Researcher: One lysine on the target, a DUF357 domain-containing protein from a Micrarchaeota archaeon, is met by two aspartates and a backbone hydrogen bond from our antibody Fv.

Target sequence: MQKSRAEKSLKKLYSRIDDSKSLGHHSRYPDVFNLAMQYAGDAAYYFKKEDYFSSFGCSDYAYGLLDALLILEGKKGDFPE

Starting Fv: VH: QVQLVQSGAEVKKPGASVKVSCKASGYTFTSYDIHWVRQAPGQGLEYMGWINLNNGTTNYAQKFQGRVTMTRDTSISTVYMEVRRLRSDDTAVYYCATLYWNYSVWGQGTLVTVSS VL: DIVMTQSPSSLSASVGDRVTITCRASQNVYSSLHWYQHEPGKAPKLLIYAADMLAGGVTSRFSGSGSGTDFTLTISTLQPEDFATYYCLQGYRDPDTFGGGTKVDIK

Folding the sequences together gives this model.
Amino acid sequence: MQKSRAEKSLKKLYSRIDDSKSLGHHSRYPDVFNLAMQYAGDAAYYFKKEDYFSSFGCSDYAYGLLDALLILEGKKGDFPE
Amino acid sequence: QVQLVQSGAEVKKPGASVKVSCKASGYTFTSYDIHWVRQAPGQGLEYMGWINLNNGTTNYAQKFQGRVTMTRDTSISTVYMEVRRLRSDDTAVYYCATLYWNYSVWGQGTLVTVSS
Amino acid sequence: DIVMTQSPSSLSASVGDRVTITCRASQNVYSSLHWYQHEPGKAPKLLIYAADMLAGGVTSRFSGSGSGTDFTLTISTLQPEDFATYYCLQGYRDPDTFGGGTKVDIK
Repeated sequence: MQKSRAEKSLKKLYSRIDDSKSLGHHSRYPDVFNLAMQYAGDAAYYFKKEDYFSSFGCSDYAYGLLDALLILEGKKGDFPE
Repeated sequence: QVQLVQSGAEVKKPGASVKVSCKASGYTFTSYDIHWVRQAPGQGLEYMGWINLNNGTTNYAQKFQGRVTMTRDTSISTVYMEVRRLRSDDTAVYYCATLYWNYSVWGQGTLVTVSS
Repeated sequence: DIVMTQSPSSLSASVGDRVTITCRASQNVYSSLHWYQHEPGKAPKLLIYAADMLAGGVTSRFSGSGSGTDFTLTISTLQPEDFATYYCLQGYRDPDTFGGGTKVDIK
């Protein structure tokens, strides 16, 4: 239940990280990208601690940050969820 | 700004126990996991496990289950790692570390020598 | 435990050479793969995190690539200070596990 939702969110986040890196966002928007990576680290941390609620929150937030970069560049449609 | 300072070198006989301390300073984040890693002479890095300084929870690598105990004293921001029933192949430099995704901080290392 | 198989176990190279080190995980670790440099007498140092992200203060001669199970660390132009042993570390599942290490000797 909580675990499967958190795991699905984390896997989705990993895929979006790859999308964002392929577009060079880590170089063009380092502050936002690095913040997303910090939250990705927190999501992984909480997932390993079986704190699935916190893990889900962190991965969802990180996903939103990267999604915003896609939106800013008009690339959202190129990388559907 | 996080610093980890470990206790000094130890010499032990086979069958004895050793307890290495690791004092954390400058640590203000919610994550207080302190990891332990060792390296025997001529060998690679070997992960031992972690302890959370704040709540005392632990996780041990399978090889060390049953022989290693990690504890903490929150009043002095210190964790301890004890290896029991020492063997000569437990001779190693023991490190405590914070291993966060995008950075790490390591103690200076503690040489534990096990010899007759 | 997730087994990390690192190769080669050692290599010799000249200053200026391009060096490539590989790491394979026994199961999918996504991008939770990190590279450490370990010089004798010093604590390990993080070089690459999340497969391909350069850690703070690390020279851009180092780069990482890969995801899932197959990962690569590359040193583009080997320097004398790169004489060390390199380790991959997976942080996807407890316990964290290191690869066996790659010792780089400068010829």

Modeller: That is Lys48, on a helical face. Numbering runs sequentially along each chain, with HC and LC marking the antibody's heavy and light chains; unprefixed residues are the target's. The structures and the direction of every binding change are computed, and no measurement confirms them.

Researcher: Each step starts from the best design so far and is compared with it. What does LC R93L do?

Modeller: It is expected to hurt. LC Arg93, in CDR3, forms a salt bridge with Glu7 that leucine cannot make. That may be the cause, but the variant has no reliable pose to check.

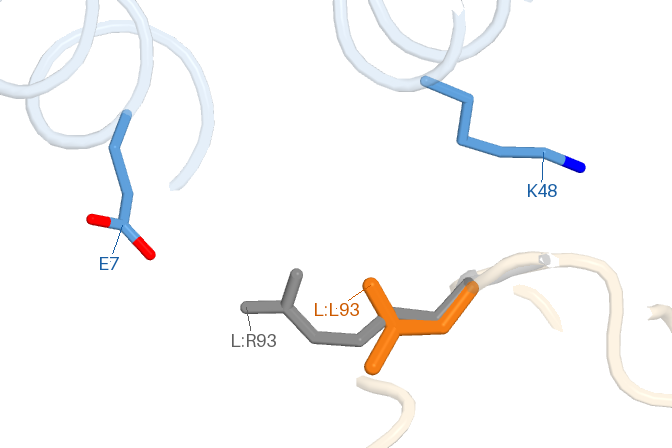
LC R93L overlaid on the earlier pose near Glu7 and Lys48, with the old side chain gray, the new orange and target residues blue. Dashes in these pictures mark polar contacts in a single prediction; a bond that most other predictions lack is treated as absent in the text.

Researcher: And LC S32V?

Modeller: This is expected to hurt. LC Ser32, in CDR1, only grazes Tyr14. Branched valine might crowd that spot, though its placement is uncertain.

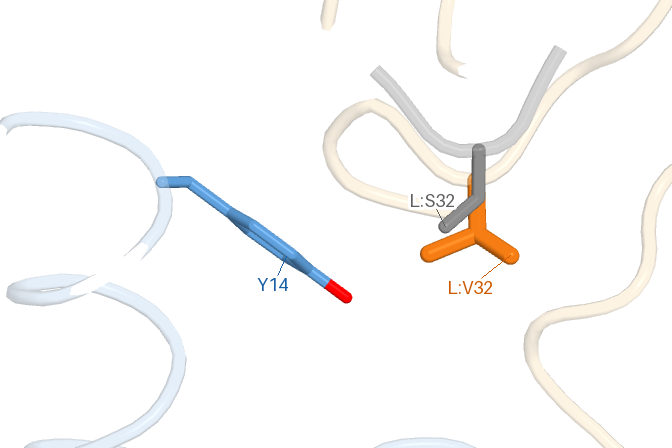
LC S32V beside Tyr14.

Researcher: What about HC Y100F with LC D96S?

Modeller: The pair is expected to hurt badly. HC Tyr100, in CDR3, hydrogen-bonds to the side chain and backbone of Asp42, while LC Asp96 pairs with Lys48. Phenylalanine lacks the hydroxyl and serine the charge. No dependable pose emerges, and either loss could be responsible.

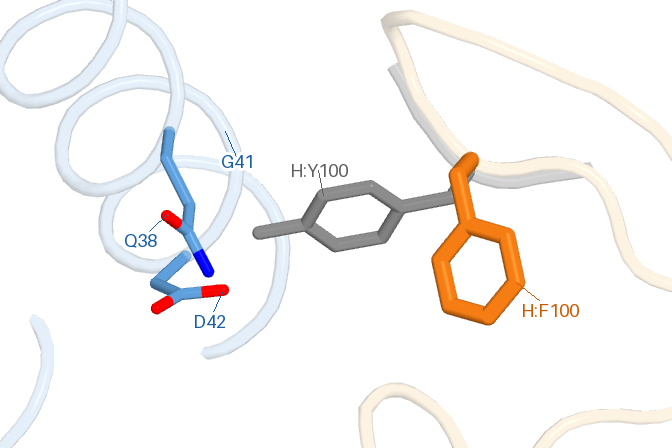
HC Y100F overlaid on the earlier pose near Gln38, Gly41 and Asp42.

Researcher: LC A50I together with LC M53Y?

Modeller: They are expected to hurt. In CDR2, LC Ala50 brushes Lys21 and Met37, and LC Met53 rests against Phe33. Both replacements add bulk that may not fit, but the pose is too uncertain to say.

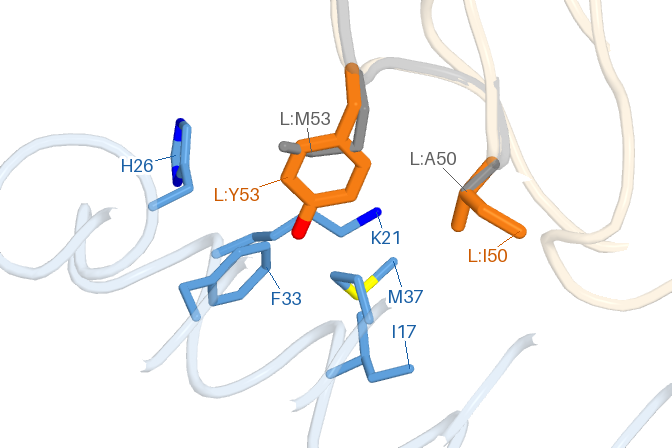
LC A50I and M53Y overlaid on the earlier pose near Lys21, Phe33 and Met37.

Researcher: How does LC D96E fare?

Modeller: It is expected to hurt here. Glutamate keeps the charge that pairs LC Asp96 with Lys48 and adds one carbon. Without a trustworthy pose, the reason stays open.

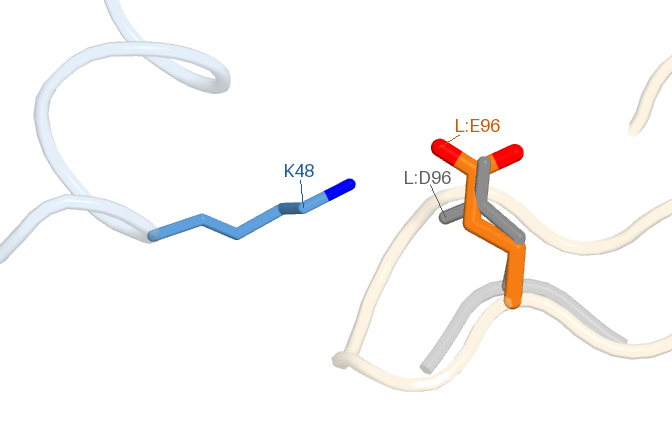
LC D96E overlaid on the earlier pose beside Lys48.

Researcher: And LC S31K?

Modeller: That is expected to help, and it is carried forward. LC Ser31, in CDR1, hardly reaches Asp18 and Lys21, whereas lysine lays its long side chain against Tyr14. Elsewhere, HC Tyr100 gains packing with Gly41, LC Tyr30 with Glu7, and LC Met53 with Ile17, suggesting a snugger fit overall.

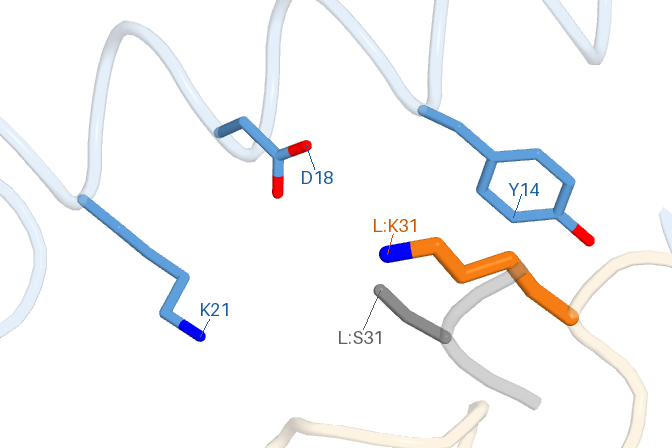
LC S31K with Tyr14, Asp18 and Lys21.

Researcher: What happens with LC G91S?

Modeller: Serine is expected to help and joins the best design so far. Both residues hydrogen-bond to Lys48 through their backbone. LC Tyr49 gains contact with Met37, while HC Tyr100 loses its Gly41 packing and its bonds to the Gln38 and Asp42 backbones. That trade does not clearly explain the gain; serine may steady the loop.

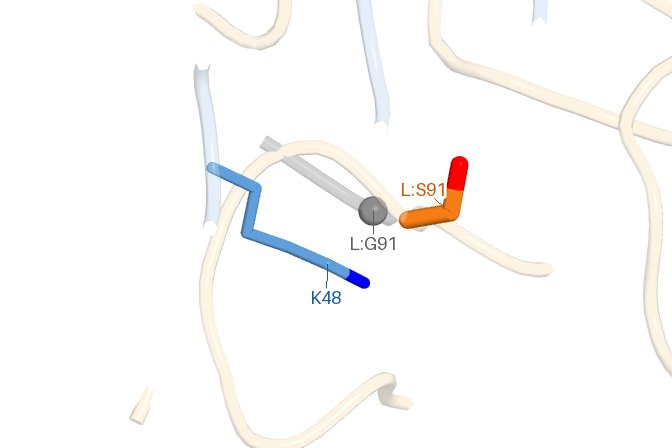
LC G91S beside Lys48.

Researcher: What does LC D96E do in this background?

Modeller: Now it is expected to make little difference, so aspartate stays. Glutamate preserves the Lys48 salt bridge. LC Tyr92 gains packing with Phe47 as LC Ser91 loses its bond to Lys48, and the two may cancel.

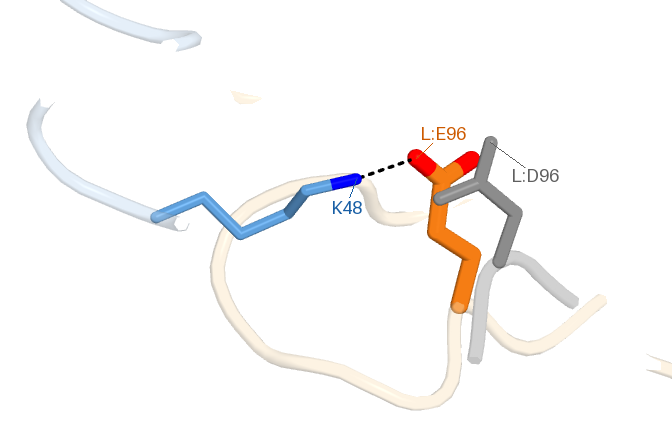
LC D96E beside Lys48.

Researcher: And HC Y103I with LC R93L?

Modeller: Together they are expected to help, and both are kept. HC position 103, in CDR3, has no lasting target contact with either residue. LC Arg93 by now only skims Lys48, as does leucine, so there is no longer a Glu7 salt bridge to lose.

HC Tyr100 gains a bond to Asp42 and packing with Tyr45, and HC Trp101 bonds to the Met37 backbone, while LC Tyr49 leaves Met37. The benefit looks indirect and cannot be assigned to either replacement alone.

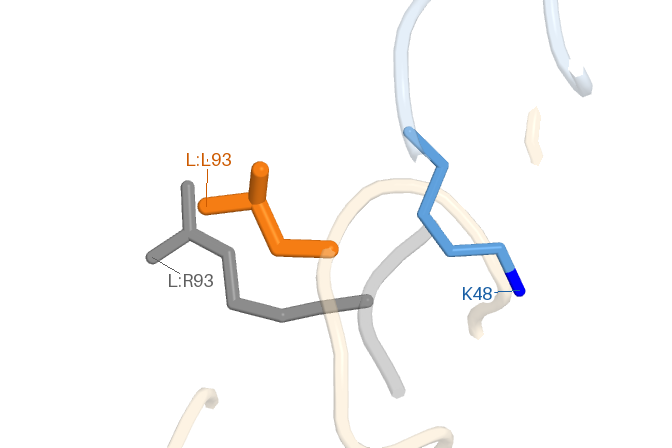
LC R93L beside Lys48.

Researcher: LC S91E?

Modeller: It is expected to be roughly neutral, and serine remains. The backbone bond to Lys48 disappears, and glutamate makes only glancing contact, with no salt bridge. A nearby opposite charge need not form a pair.

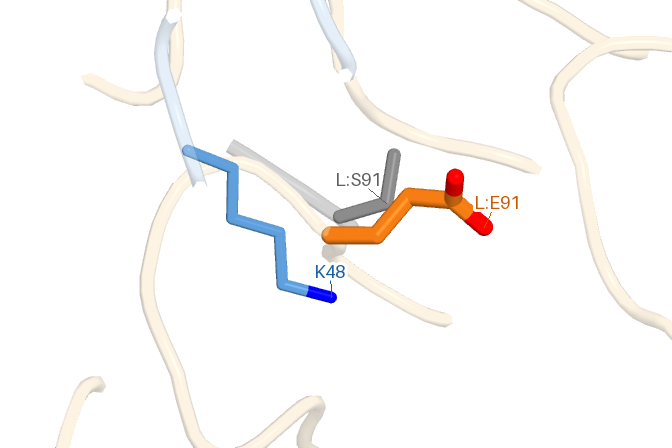
LC S91E beside Lys48.

Researcher: What about HC W101H?

Modeller: Histidine is expected to hurt. HC Trp101, in CDR3, covers Tyr14, Met37, Ala40, Gly41 and Ala44. The smaller ring keeps the bond to the Met37 backbone but covers only Met37 and Gly41, probably leaving this largely nonpolar patch underfilled.

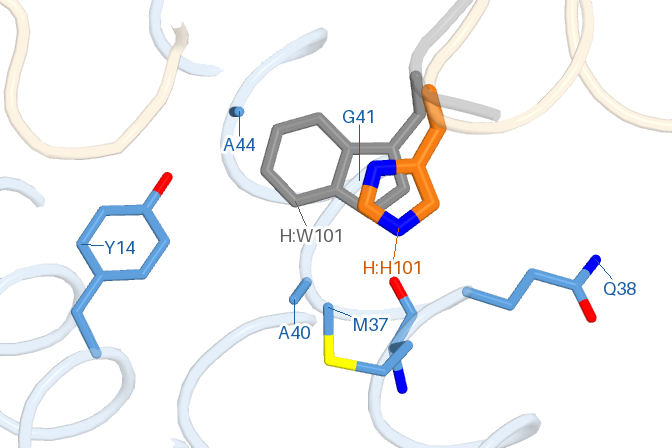
HC W101H with Tyr14, Met37, Ala40, Gly41 and Ala44.

Researcher: HC D33W combined with HC W101Y?

Modeller: That combination is expected to hurt severely. HC Asp33, in CDR1, lies against Tyr45 and forms a salt bridge with Lys49. Tryptophan removes that charge, while tyrosine shrinks the ring at HC position 101. No credible pose results, and their shares cannot be separated.

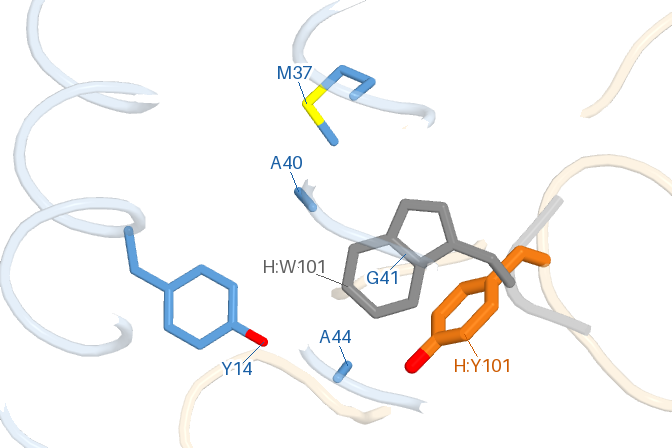
HC W101Y overlaid on the earlier pose near Tyr14, Met37, Gly41 and Ala44.

Researcher: And HC T57I?

Modeller: Binding is expected to stay about the same, so threonine is retained. Neither residue at this CDR2 position keeps contact with the target.

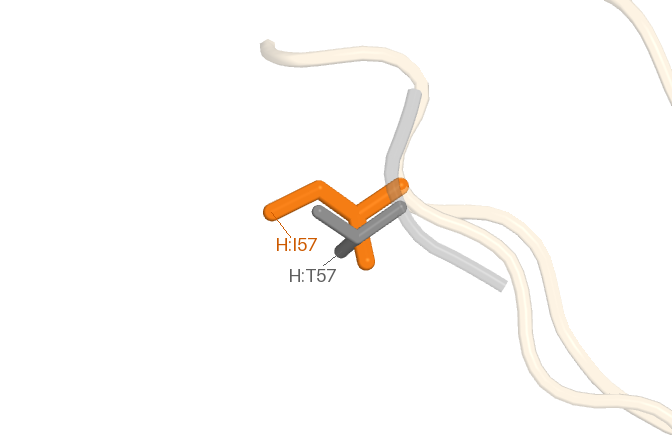
HC T57I, with no target residue close enough to draw.

Researcher: How about LC L93G?

Modeller: Glycine is expected to hurt. It gains a backbone bond to Lys48, which leucine merely brushes. However, HC Trp101 loses its bond and packing with Met37, and LC Tyr92 loses its bond to Glu7. A more flexible loop may unsettle the wider interface.

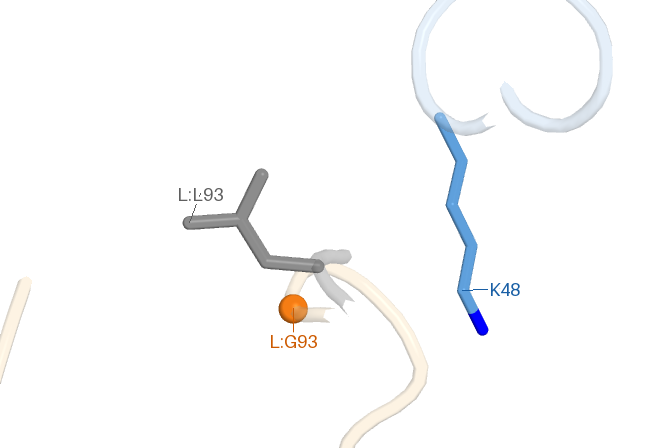
LC L93G beside Lys48.

Researcher: HC D33Y with LC D94E?

Modeller: These are expected to hurt a great deal. Tyrosine cannot reproduce the salt bridge from HC Asp33 to Lys49. Glutamate lengthens LC Asp94, which both leans on Lys48 and pairs with its charge. The pose is unresolved, and either could contribute.

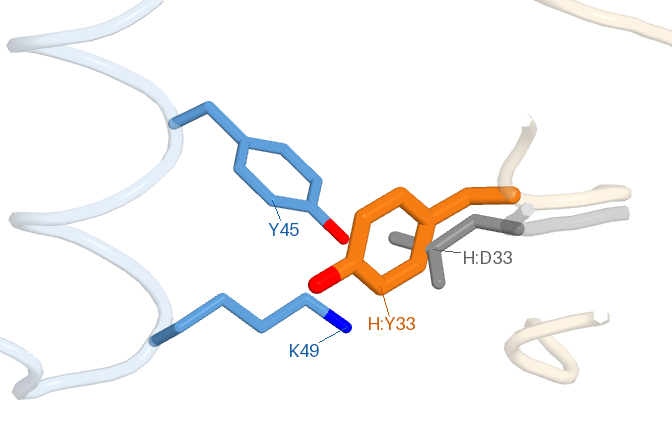
HC D33Y overlaid on the earlier pose near Tyr45 and Lys49.

Researcher: And HC D33T alone?

Modeller: It is expected to hurt badly by itself. Threonine is close to aspartate in size but uncharged. Although no reliable pose emerges, this points to the lost Lys49 salt bridge rather than bulk, consistent with the tryptophan and tyrosine variants.

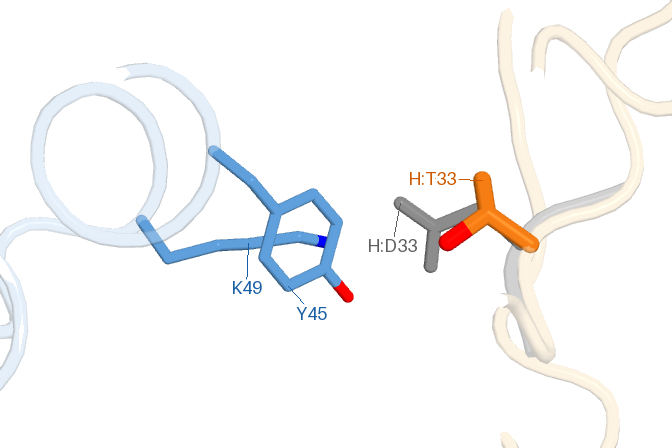
HC D33T overlaid on the earlier pose near Tyr45 and Lys49.

Researcher: What about LC K31R with LC D52E?

Modeller: They are expected to hurt greatly, despite preserving both charges. Arginine keeps the Tyr14 packing and the Asp18 salt bridge that LC Lys31 now makes. Glutamate, in CDR2, keeps the backbone bond to Lys21 but loses that salt bridge, and still sits near the like-charged Asp18.

HC Trp101 also loses its hold on Met37, and LC Tyr30 its packing with Glu7. Altered reach may be the problem, but neither replacement is isolated.

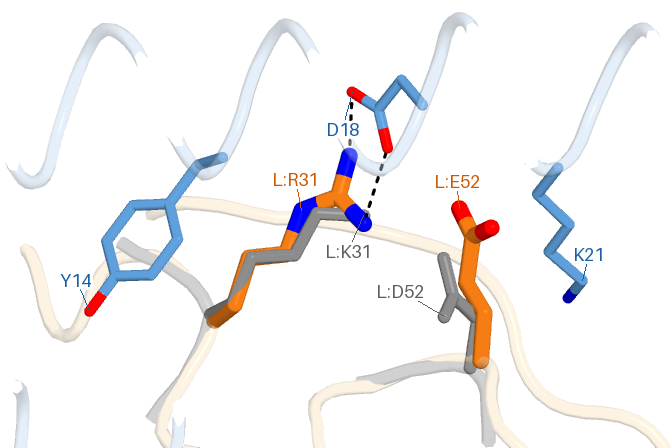
LC K31R and D52E with Tyr14, Asp18 and Lys21.

Researcher: And HC W101N?

Modeller: Asparagine is expected to hurt. It retains the bond to the Met37 backbone, but of tryptophan's packing only Gly41 remains. As with histidine, the hydrogen bond seems unable to compensate for the missing surface.

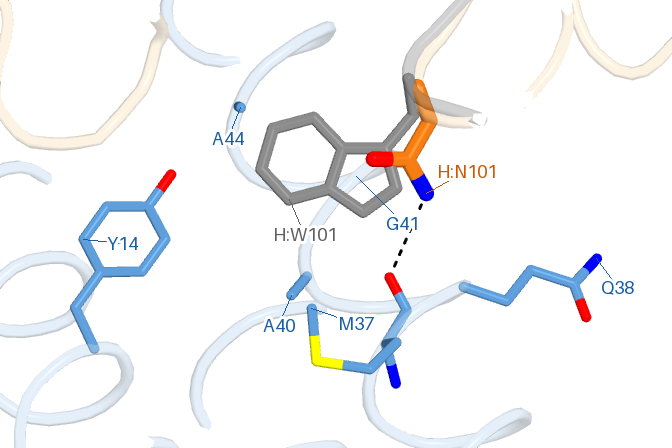
HC W101N with Tyr14, Met37, Ala40, Gly41 and Ala44.

Researcher: Which design comes out best?

Modeller: The one carrying LC S31K, G91S and R93L with HC Y103I. It is predicted to bind far better than the start, with a confidently modelled interface.

Its sequence: VH: QVQLVQSGAEVKKPGASVKVSCKASGYTFTSYDIHWVRQAPGQGLEYMGWINLNNGTTNYAQKFQGRVTMTRDTSISTVYMEVRRLRSDDTAVYYCATLYWNISVWGQGTLVTVSS VL: DIVMTQSPSSLSASVGDRVTITCRASQNVYKSLHWYQHEPGKAPKLLIYAADMLAGGVTSRFSGSGSGTDFTLTISTLQPEDFATYYCLQSYLDPDTFGGGTKVDIK

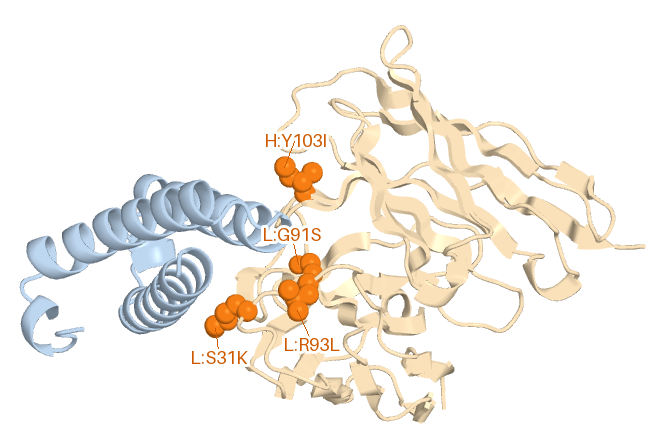
The final complex, target pale blue and binder pale orange, with side chains that differ from the start as orange spheres.

Researcher: So what does this target want?

Modeller: The predictions favor a large aromatic, HC Trp101, over the patch around Met37 and Gly41, with acids facing the lysines: HC Asp33 for Lys49, LC Asp94 and Asp96 for Lys48, and LC Asp52 for Lys21. They also favor LC Lys31 against Tyr14 and Asp18, and serine over glycine at LC position 91. HC Tyr100 bonds to Asp42, LC Tyr30 and Tyr92 engage Glu7, and LC Met53 covers Phe33.

They argue against neutralizing HC Asp33, shrinking HC Trp101, putting valine at LC position 32 or glycine at LC position 93, and enlarging LC positions 50 and 53 together. Keeping a charge does not guarantee keeping its salt bridge, and a replacement disfavored in one background can be tolerated in another.